# A nanobody against a Caulobacter HPt domain-containing protein

The target is an HPt domain-containing protein from an unclassified Caulobacter, and the sequence shown may be just one domain of it.

Target sequence: MSVDDCSTWGRLTSLPSRSIRHCWLRTFAPRLRAAMVNDPLAPLRARFTQRCVDDIATLRSLLNQDEVVRREPLRLLVHGLSGIAGSFGHASLSALAGDMDYALTQDQLVSDEKLSELVTALERIISEALGSEEP

Starting nanobody (VHH): EVQLQESGGGLVQAGGSLRLSCAASGSIFGIVLMGWYRQAPGKQREVVAVIFSSGFIHYVDSVKGRFTISRDNAKNTVYLQMNSLKPEDTAVYYCNVWLGRGGSYQEWGKGTLVTVSS

Computed backbone of the complex, before any changes:
Amino acid sequence: MSVDDCSTWGRLTSLPSRSIRHCWLRTFAPRLRAAMVNDPLAPLRARFTQRCVDDIATLRSLLNQDEVVRREPLRLLVHGLSGIAGSFGHASLSALAGDMDYALTQDQLVSDEKLSELVTALERIISEALGSEEP
Amino acid sequence: EVQLQESGGGLVQAGGSLRLSCAASGSIFGIVLMGWYRQAPGKQREVVAVIFSSGFIHYVDSVKGRFTISRDNAKNTVYLQMNSLKPEDTAVYYCNVWLGRGGSYQEWGKGTLVTVSS
């Protein structure tokens, strides 16, 4: 990759790594480094993380309800989640939510175990967002 | 509204231990996760450890194996046991909760200072 002069200063590297890209950003392109640190998509990802927290609260409420009673609220949640999760690159979550959406559309019930699996998937996404993002 | 009361900070020599406590009171039933963040001088606040209502736990890599988060549901209290402390753990530690009510429903404690001397 042709970058400003960081490759000239870091000519000695033998490893493709995040450190090499970090060196380039820190040394020769302060304005570009600031732009990459202030990722313009960060507000959208933060809102998706907040949605994940809200969805966990909803799912925990649904776990207290009968499987038949909760079918329609659950279907609406997973239908929206499947689409939005895919848009943010969470293919596994999107597939899980989509499989549940399909089952509910086919008049099947979704077990407590399956709901808990969805909760766990959301928890992992939130944890990754907290660990990788420092606002 | 949720109120958070932190305690347990202080001065400790490297290699020592401290235990932080955070008691939550008020409208606690909407809490999805509780945790500890820290902010060292000149640095951004960072997550240290979180525990979800389900019991799922996450630690930042730099504290894994040294810090343990736990919860006492009867007291609505979360703890951070910090062992093998290093000078780089010096920071103000904040208790935090996220509630699942939409928007930015985070509540923060006032913070408790942890100083690790070499």

Residues are numbered sequentially along each chain, not by an antibody scheme. Every structure and binding outcome here is computed, and none has been measured.

## The site

The nanobody sits against two helical stretches of the target. One carries Thr49, Gln50, Val53, Asp54, Ile56, Ala57 and Arg60. The other carries Glu123, Arg124, Ile126, Ser127 and Leu130.

The binder's CDR1 places Val32 against the first stretch. CDR2 lies mostly along the second, with Phe52 reaching both. CDR3 rests Trp98 on the target's Thr49 and Val53 and forms hydrogen bonds to its Gln50 and Asp54. Each candidate is made from, and compared with, the parent sequence, meaning the best design up to that point.

## Glycine 102 to arginine

With glycine 102 replaced by arginine, predicted affinity stays about where it was. The backbone of Gly102, in CDR3, hydrogen-bonds to the target's Asp54. Arginine could in principle form a salt bridge there, but it only grazes the aspartate. The pose shifts and the binder's Trp98 gains contact with the target's Gln50, perhaps offsetting the lost bond. The parent sequence is unchanged.

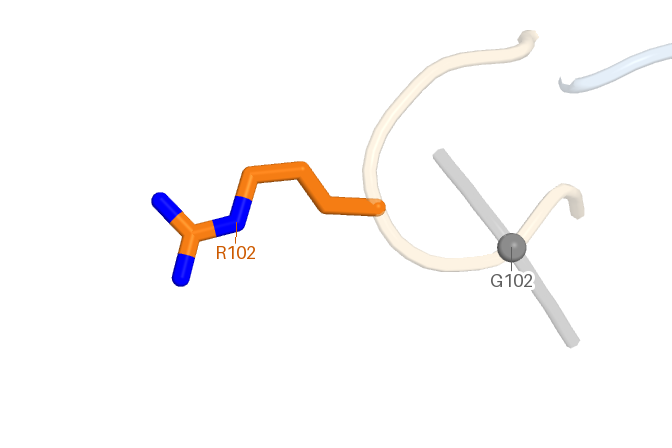
Glycine 102 to arginine, with the old binder overlaid on the new pose and no target residue near enough to draw; close-ups show old side chains in gray, new ones in orange and target residues in blue. Each close-up shows one of several predicted models, with close polar atoms joined by dashes; the text counts only contacts that most of the models share.

## Leucine 33 to tyrosine

For the leucine 33 to tyrosine candidate, we'd expect binding to be far weaker than the parent's. Leu33, in CDR1, only brushes the target's Val53 and Leu130, and tyrosine similarly brushes Ile126 and Leu130. The pose shifts, and the binder's Phe56 and His58 actually gain contacts, so the contacts do not explain the loss. The bulkier ring may disturb how the nanobody seats. Leucine stays.

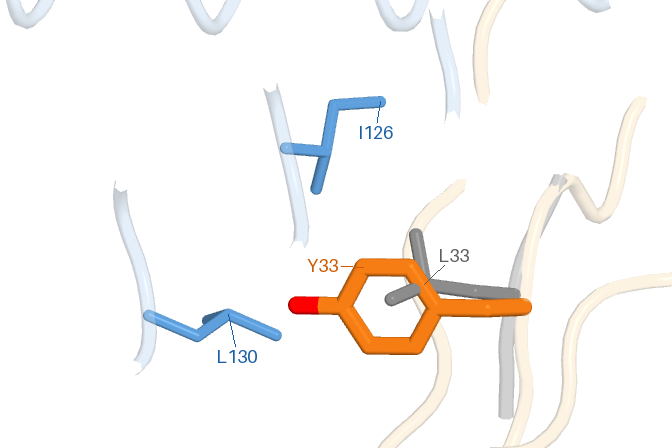
Leucine 33 to tyrosine beside target Ile126 and Leu130, with the old binder overlaid on the new pose.

## Phenylalanine 52 to histidine and serine 54 to glutamate

Replacing phenylalanine 52 with histidine and serine 54 with glutamate greatly impairs predicted binding. In the parent's CDR2, Phe52 packs against the target's Ile56, Glu123 and Ile126, while Ser54 hydrogen-bonds to Glu123. The candidate yields no reliable pose. Histidine is a more polar partner for the isoleucines, and glutamate would bring negative charge near Glu123. Either could be responsible, and both are dropped.

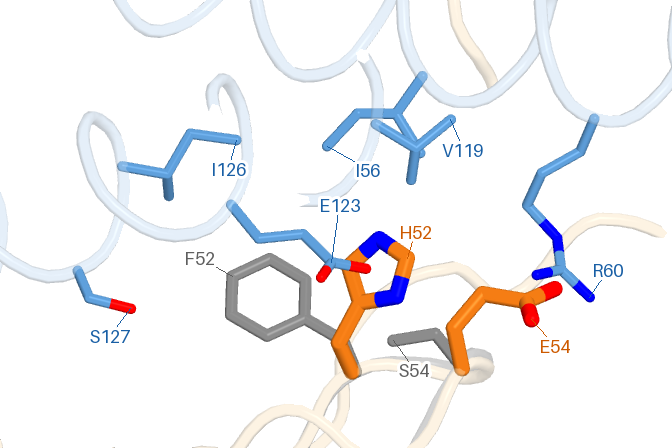
Phenylalanine 52 to histidine and serine 54 to glutamate, overlaid on the earlier pose beside target Ile56, Arg60, Glu123 and Ile126.

## Leucine 33 to proline

Introducing proline in place of leucine 33 is predicted to lower binding. The nanobody adopts a different pose, trading leucine's light contact with the target's Val53 and Leu130 for a marginal one with Gln50. Proline restricts the backbone and cannot donate a backbone hydrogen bond. Taken with the tyrosine result, this suggests that Leu33 supports the shape of the binding surface, and it is retained.

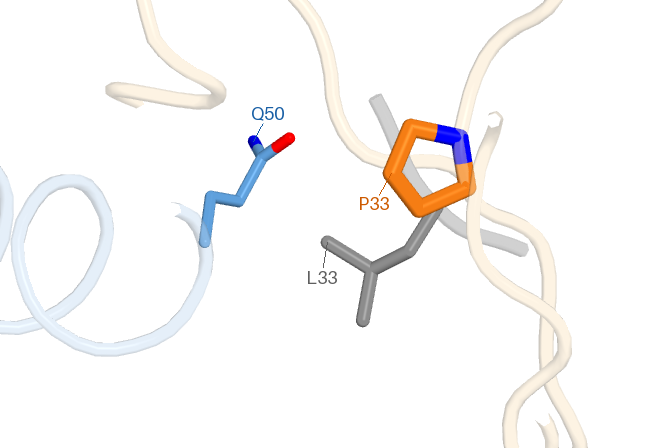
Leucine 33 to proline near target Gln50, with the old binder overlaid on the new pose.

## Valine 32 to glutamate and leucine 99 to aspartate

With valine 32 changed to glutamate and leucine 99 to aspartate, predicted affinity falls sharply. Val32 normally lies against the target's Val53, Ile56 and Ala57, and Leu99, in CDR3, skims Val53. No dependable pose emerges for the candidate. Burying a carboxylate against a nonpolar patch costs it its water without supplying a partner, a likely problem here, though we cannot apportion the blame. Neither replacement is kept.

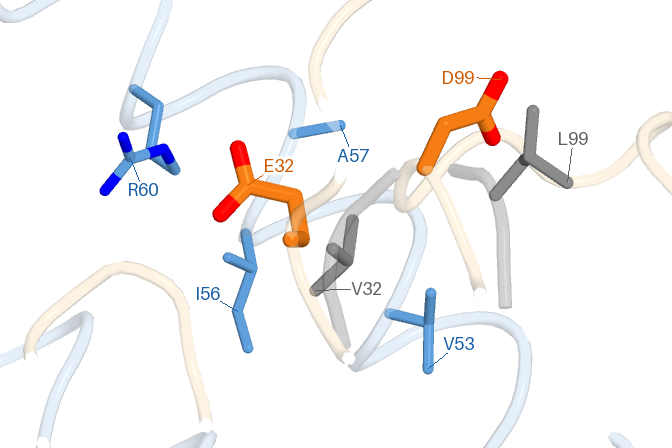
Valine 32 to glutamate and leucine 99 to aspartate, overlaid on the earlier pose beside target Val53, Ile56, Ala57 and Arg60.

## Serine 54 to tyrosine

For the serine 54 to tyrosine candidate, expected binding is much weaker than the parent's. The serine's hydrogen bond to the target's Glu123 gives way to a complex that cannot be modelled with confidence. Tyrosine also has a hydroxyl, but holds it much farther from the backbone. Both larger residues tried here accompany a loss of the pose, suggesting that space is tight. Serine remains.

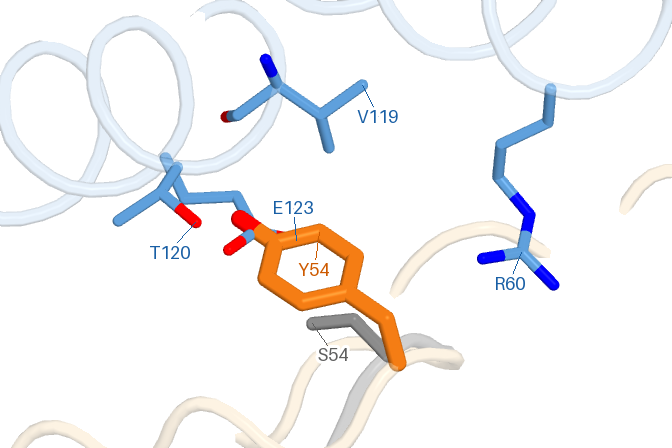
Serine 54 to tyrosine, overlaid on the earlier pose beside target Arg60, Val119, Thr120 and Glu123.

## Phenylalanine 56 to arginine

Changing phenylalanine 56 to arginine improves predicted binding. This CDR2 phenylalanine rests on two charged target residues, Glu123 and Arg124. In a shifted pose, arginine still packs against Glu123 and adds a salt bridge to it. That attraction apparently outweighs the nearby positive charge of the target's Arg124. Arg56 joins the parent sequence.

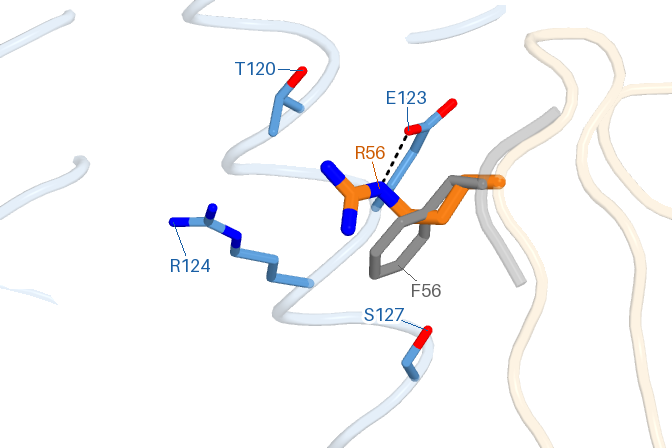
Phenylalanine 56 to arginine beside target Thr120, Glu123, Arg124 and Ser127.

## Serine 53 to aspartate

Introducing aspartate for serine 53 should leave modelled binding about the same. In CDR2, the serine's hydrogen bond to the target's Arg60 becomes a salt bridge, but the new negative charge also lies near the target's Glu123. As the pose shifts, CDR3 loses backbone bonds to the target's Asp54 and rearranges its contacts with Gln50. Gains and losses seem to cancel, and the parent keeps serine.

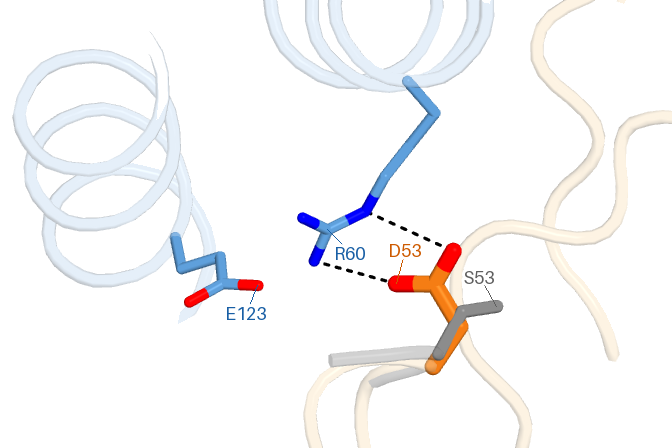
Serine 53 to aspartate with target Arg60 and Glu123.

## Histidine 58 to phenylalanine

With histidine 58 replaced by phenylalanine, computed affinity hardly moves. Both rings pack against the target's Ser127 from CDR2, and phenylalanine also reaches Gly131. The position appears to accept either ring, with little reward for the extra contact. Histidine stays.

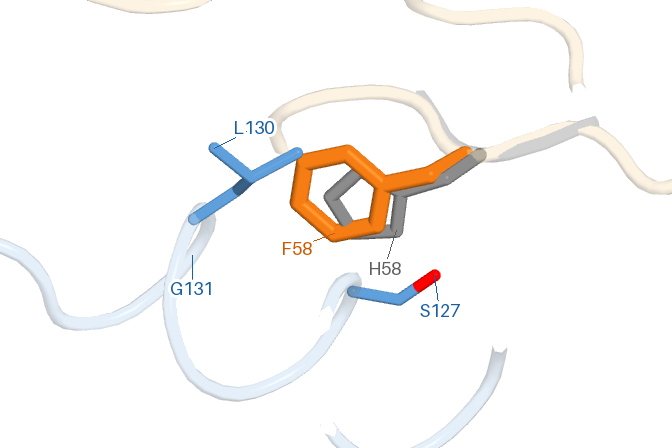
Histidine 58 to phenylalanine beside target Ser127, Leu130 and Gly131.

## Arginine 101 to glycine and glutamine 106 to arginine

For the candidate with arginine 101 to glycine and glutamine 106 to arginine, we'd expect stronger binding than the parent's. Both positions are in CDR3. Residue 101 bonds to the target's Asp54 through its backbone, so glycine preserves that link. Gln106 has no lasting target contact, whereas Arg106 forms a salt bridge with Glu133, in a target loop beyond the second helical stretch.

The pose shifts too. The binder's Gly102 and Gly103 release the target's Asp54, and its Ser104 loses a bond to the backbone of the target's Gln50, while Trp98 and the Leu99 backbone gain hydrogen bonds to that glutamine. We cannot divide the credit between the replacements, and both enter the parent sequence.

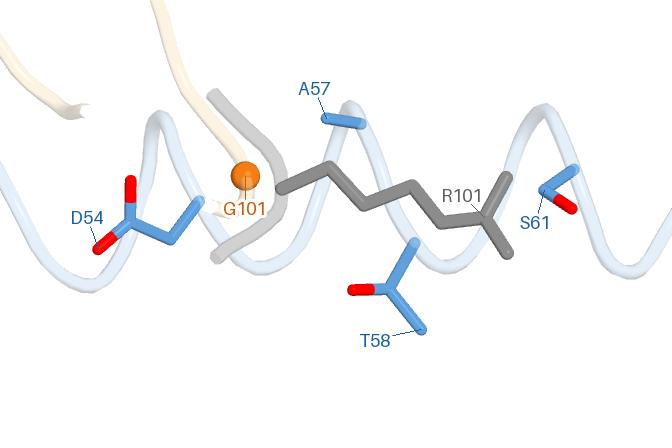
Arginine 101 to glycine beside target Asp54, Ala57, Thr58 and Ser61.

## Arginine 106 to lysine

Swapping arginine 106 for lysine makes little difference to predicted binding. Lysine keeps the positive charge but holds no steady contact, so the salt bridge to the target's Glu133 disappears. The binder's Trp98 and His58 also lose contacts, while its framework residues Tyr37 and Gln44 engage the target's Leu130 and Glu133, respectively, possibly compensating. The salt bridge itself seems dispensable here, but the parent retains arginine.

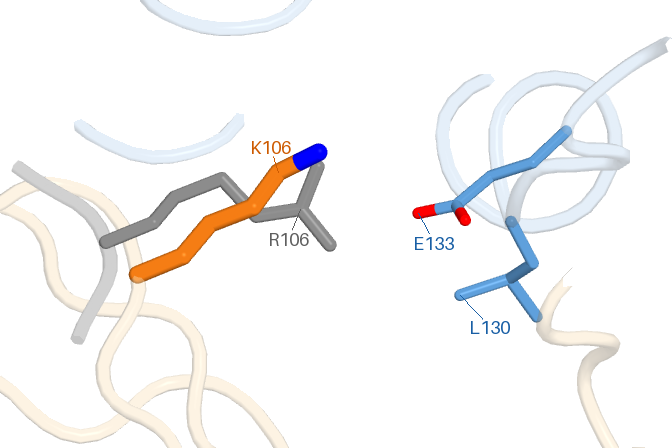
Arginine 106 to lysine near target Leu130 and Glu133.

## Tryptophan 98 to glutamine

Introducing glutamine for tryptophan 98 is expected to lower binding. In the parent, this CDR3 residue spans both helical stretches, packing against the target's Thr49, Gln50, Val53 and Leu130 and hydrogen-bonding to Gln50. Glutamine keeps only the Val53 contact. The binder's Val47 and Leu99 lose contacts too, and renewed backbone bonds to the target's Asp54 do not appear to make up the difference. The broad ring probably matters, and it stays.

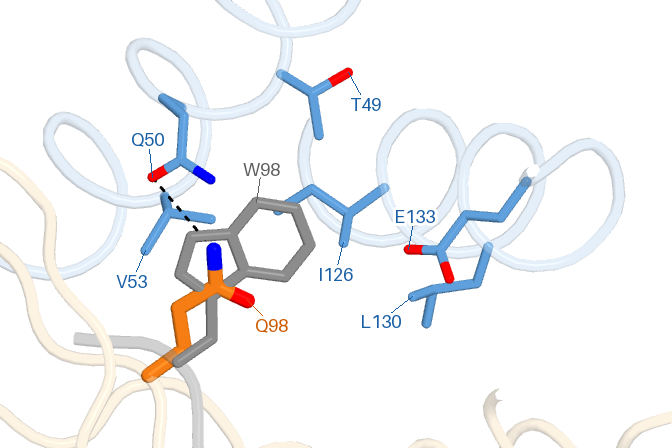
Tryptophan 98 to glutamine among target Thr49, Gln50, Val53, Ile126, Leu130 and Glu133.

## Phenylalanine 52 to leucine and serine 53 to tyrosine

With phenylalanine 52 changed to leucine and serine 53 to tyrosine, predicted affinity holds roughly level. Leucine preserves the packing against the target's Glu123 and Ile126, suggesting that an aromatic ring is not essential. Tyr53 gives up serine's hydrogen bond to the target's Arg60, but packs against Ile56 and Arg60 and bonds to Glu123 through its backbone. In the shifted pose, CDR1 gains backbone bonds to Arg60, while the binder's Val50, His58 and Trp98 lose contacts. Neither replacement is adopted.

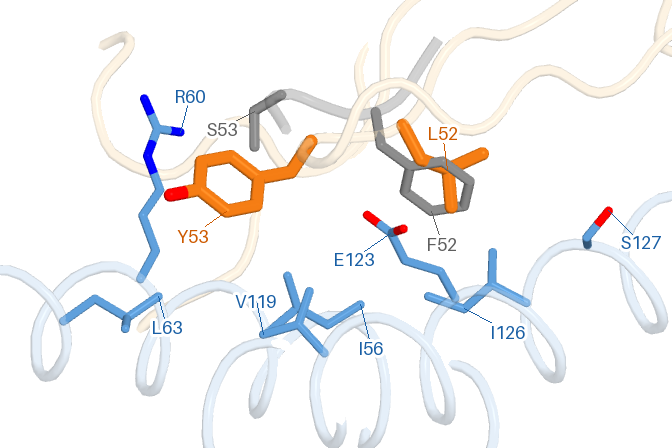
Phenylalanine 52 to leucine and serine 53 to tyrosine beside target Ile56, Arg60, Glu123 and Ile126.

## Leucine 99 to isoleucine and tyrosine 105 to phenylalanine

For the candidate with leucine 99 to isoleucine and tyrosine 105 to phenylalanine, we'd expect binding on par with the parent's. Position 99 loses its backbone bond to the target's Gln50 and just skims Val53. Position 105 loses a faint contact with Gln50. Neither CDR3 contact seems critical when the replacements are this conservative. The parent sequence stands.

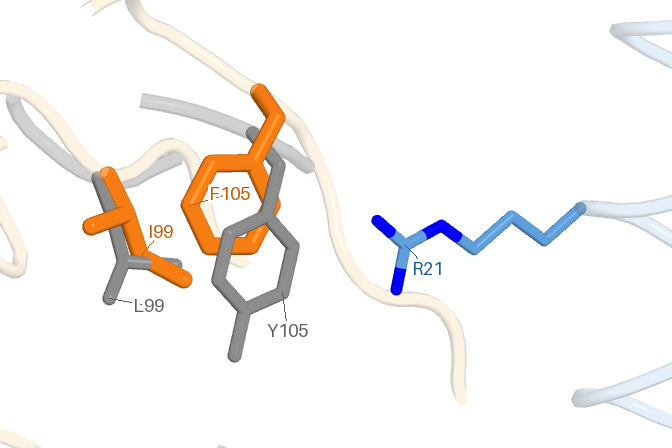
Leucine 99 to isoleucine and tyrosine 105 to phenylalanine, with target Arg21 drawn and the old binder overlaid on the new pose.

## Arginine 106 to glycine

Changing arginine 106 to glycine severely impairs predicted binding. The salt bridge to the target's Glu133 is lost, glycine makes no steady contact, and the pose shifts. Lysine also loses that bridge without a penalty, so the bridge alone cannot explain this result. A long, positive side chain may help near Glu133 even without a fixed pairing, or glycine may leave CDR3 too flexible. Arginine is kept.

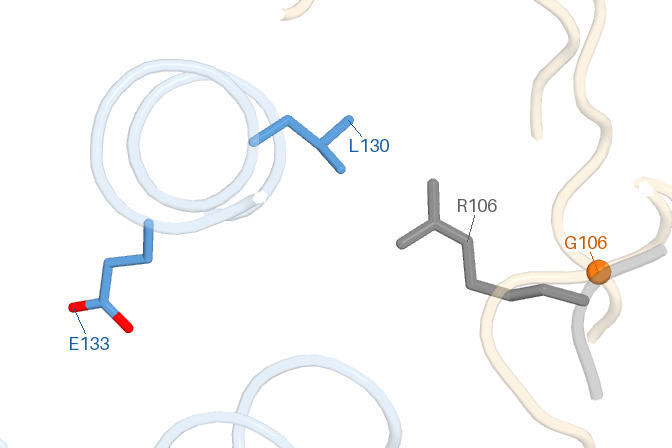
Arginine 106 to glycine near target Leu130 and Glu133.

## The resulting design

The best design overall carries phenylalanine 56 to arginine, arginine 101 to glycine and glutamine 106 to arginine. It is predicted to bind better than the starting nanobody, with moderate confidence in the interface.

Final sequence: EVQLQESGGGLVQAGGSLRLSCAASGSIFGIVLMGWYRQAPGKQREVVAVIFSSGRIHYVDSVKGRFTISRDNAKNTVYLQMNSLKPEDTAVYYCNVWLGGGGSYREWGKGTLVTVSS

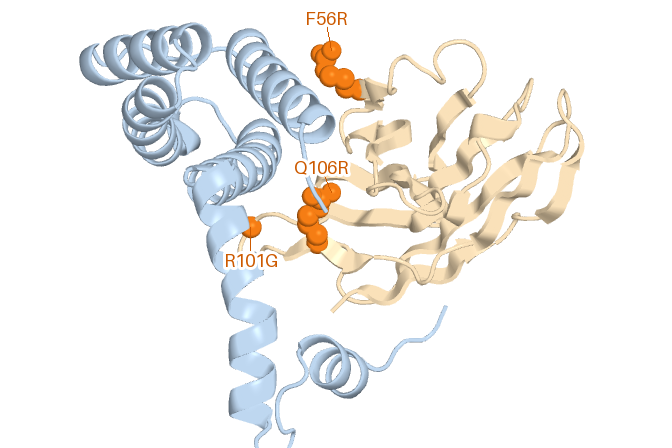
The whole final complex, with the target in pale blue, the binder in pale orange and side chains that differ from the start as orange spheres.

## What this target wants from a binder

The predictions favor a nonpolar center over the target's Val53, Ile56, Ala57, Ile126 and Leu130. The binder supplies it with Val32, Val47, Val50, a hydrophobic residue at 52 and a broad tryptophan at 98. Leucine is preferred at 33 despite its slight contact.

Around that center, they favor a small serine at 54 and an arginine at 56, both facing the target's Glu123, and arginine or lysine at 106, toward its Glu133. CDR3 adds hydrogen bonds to the target's Gln50 and Asp54, partly through its backbone, so glycine serves at 101. Binder positions 53, 58 and 102 tolerate the alternatives tried without a clear gain.

The predictions disfavor tyrosine or proline at 33, tyrosine at 54, glutamine at 98 and glycine at 106. They also argue against acids at 32 and 99 together, and against histidine at 52 combined with glutamate at 54, although those replacements are seen only in pairs.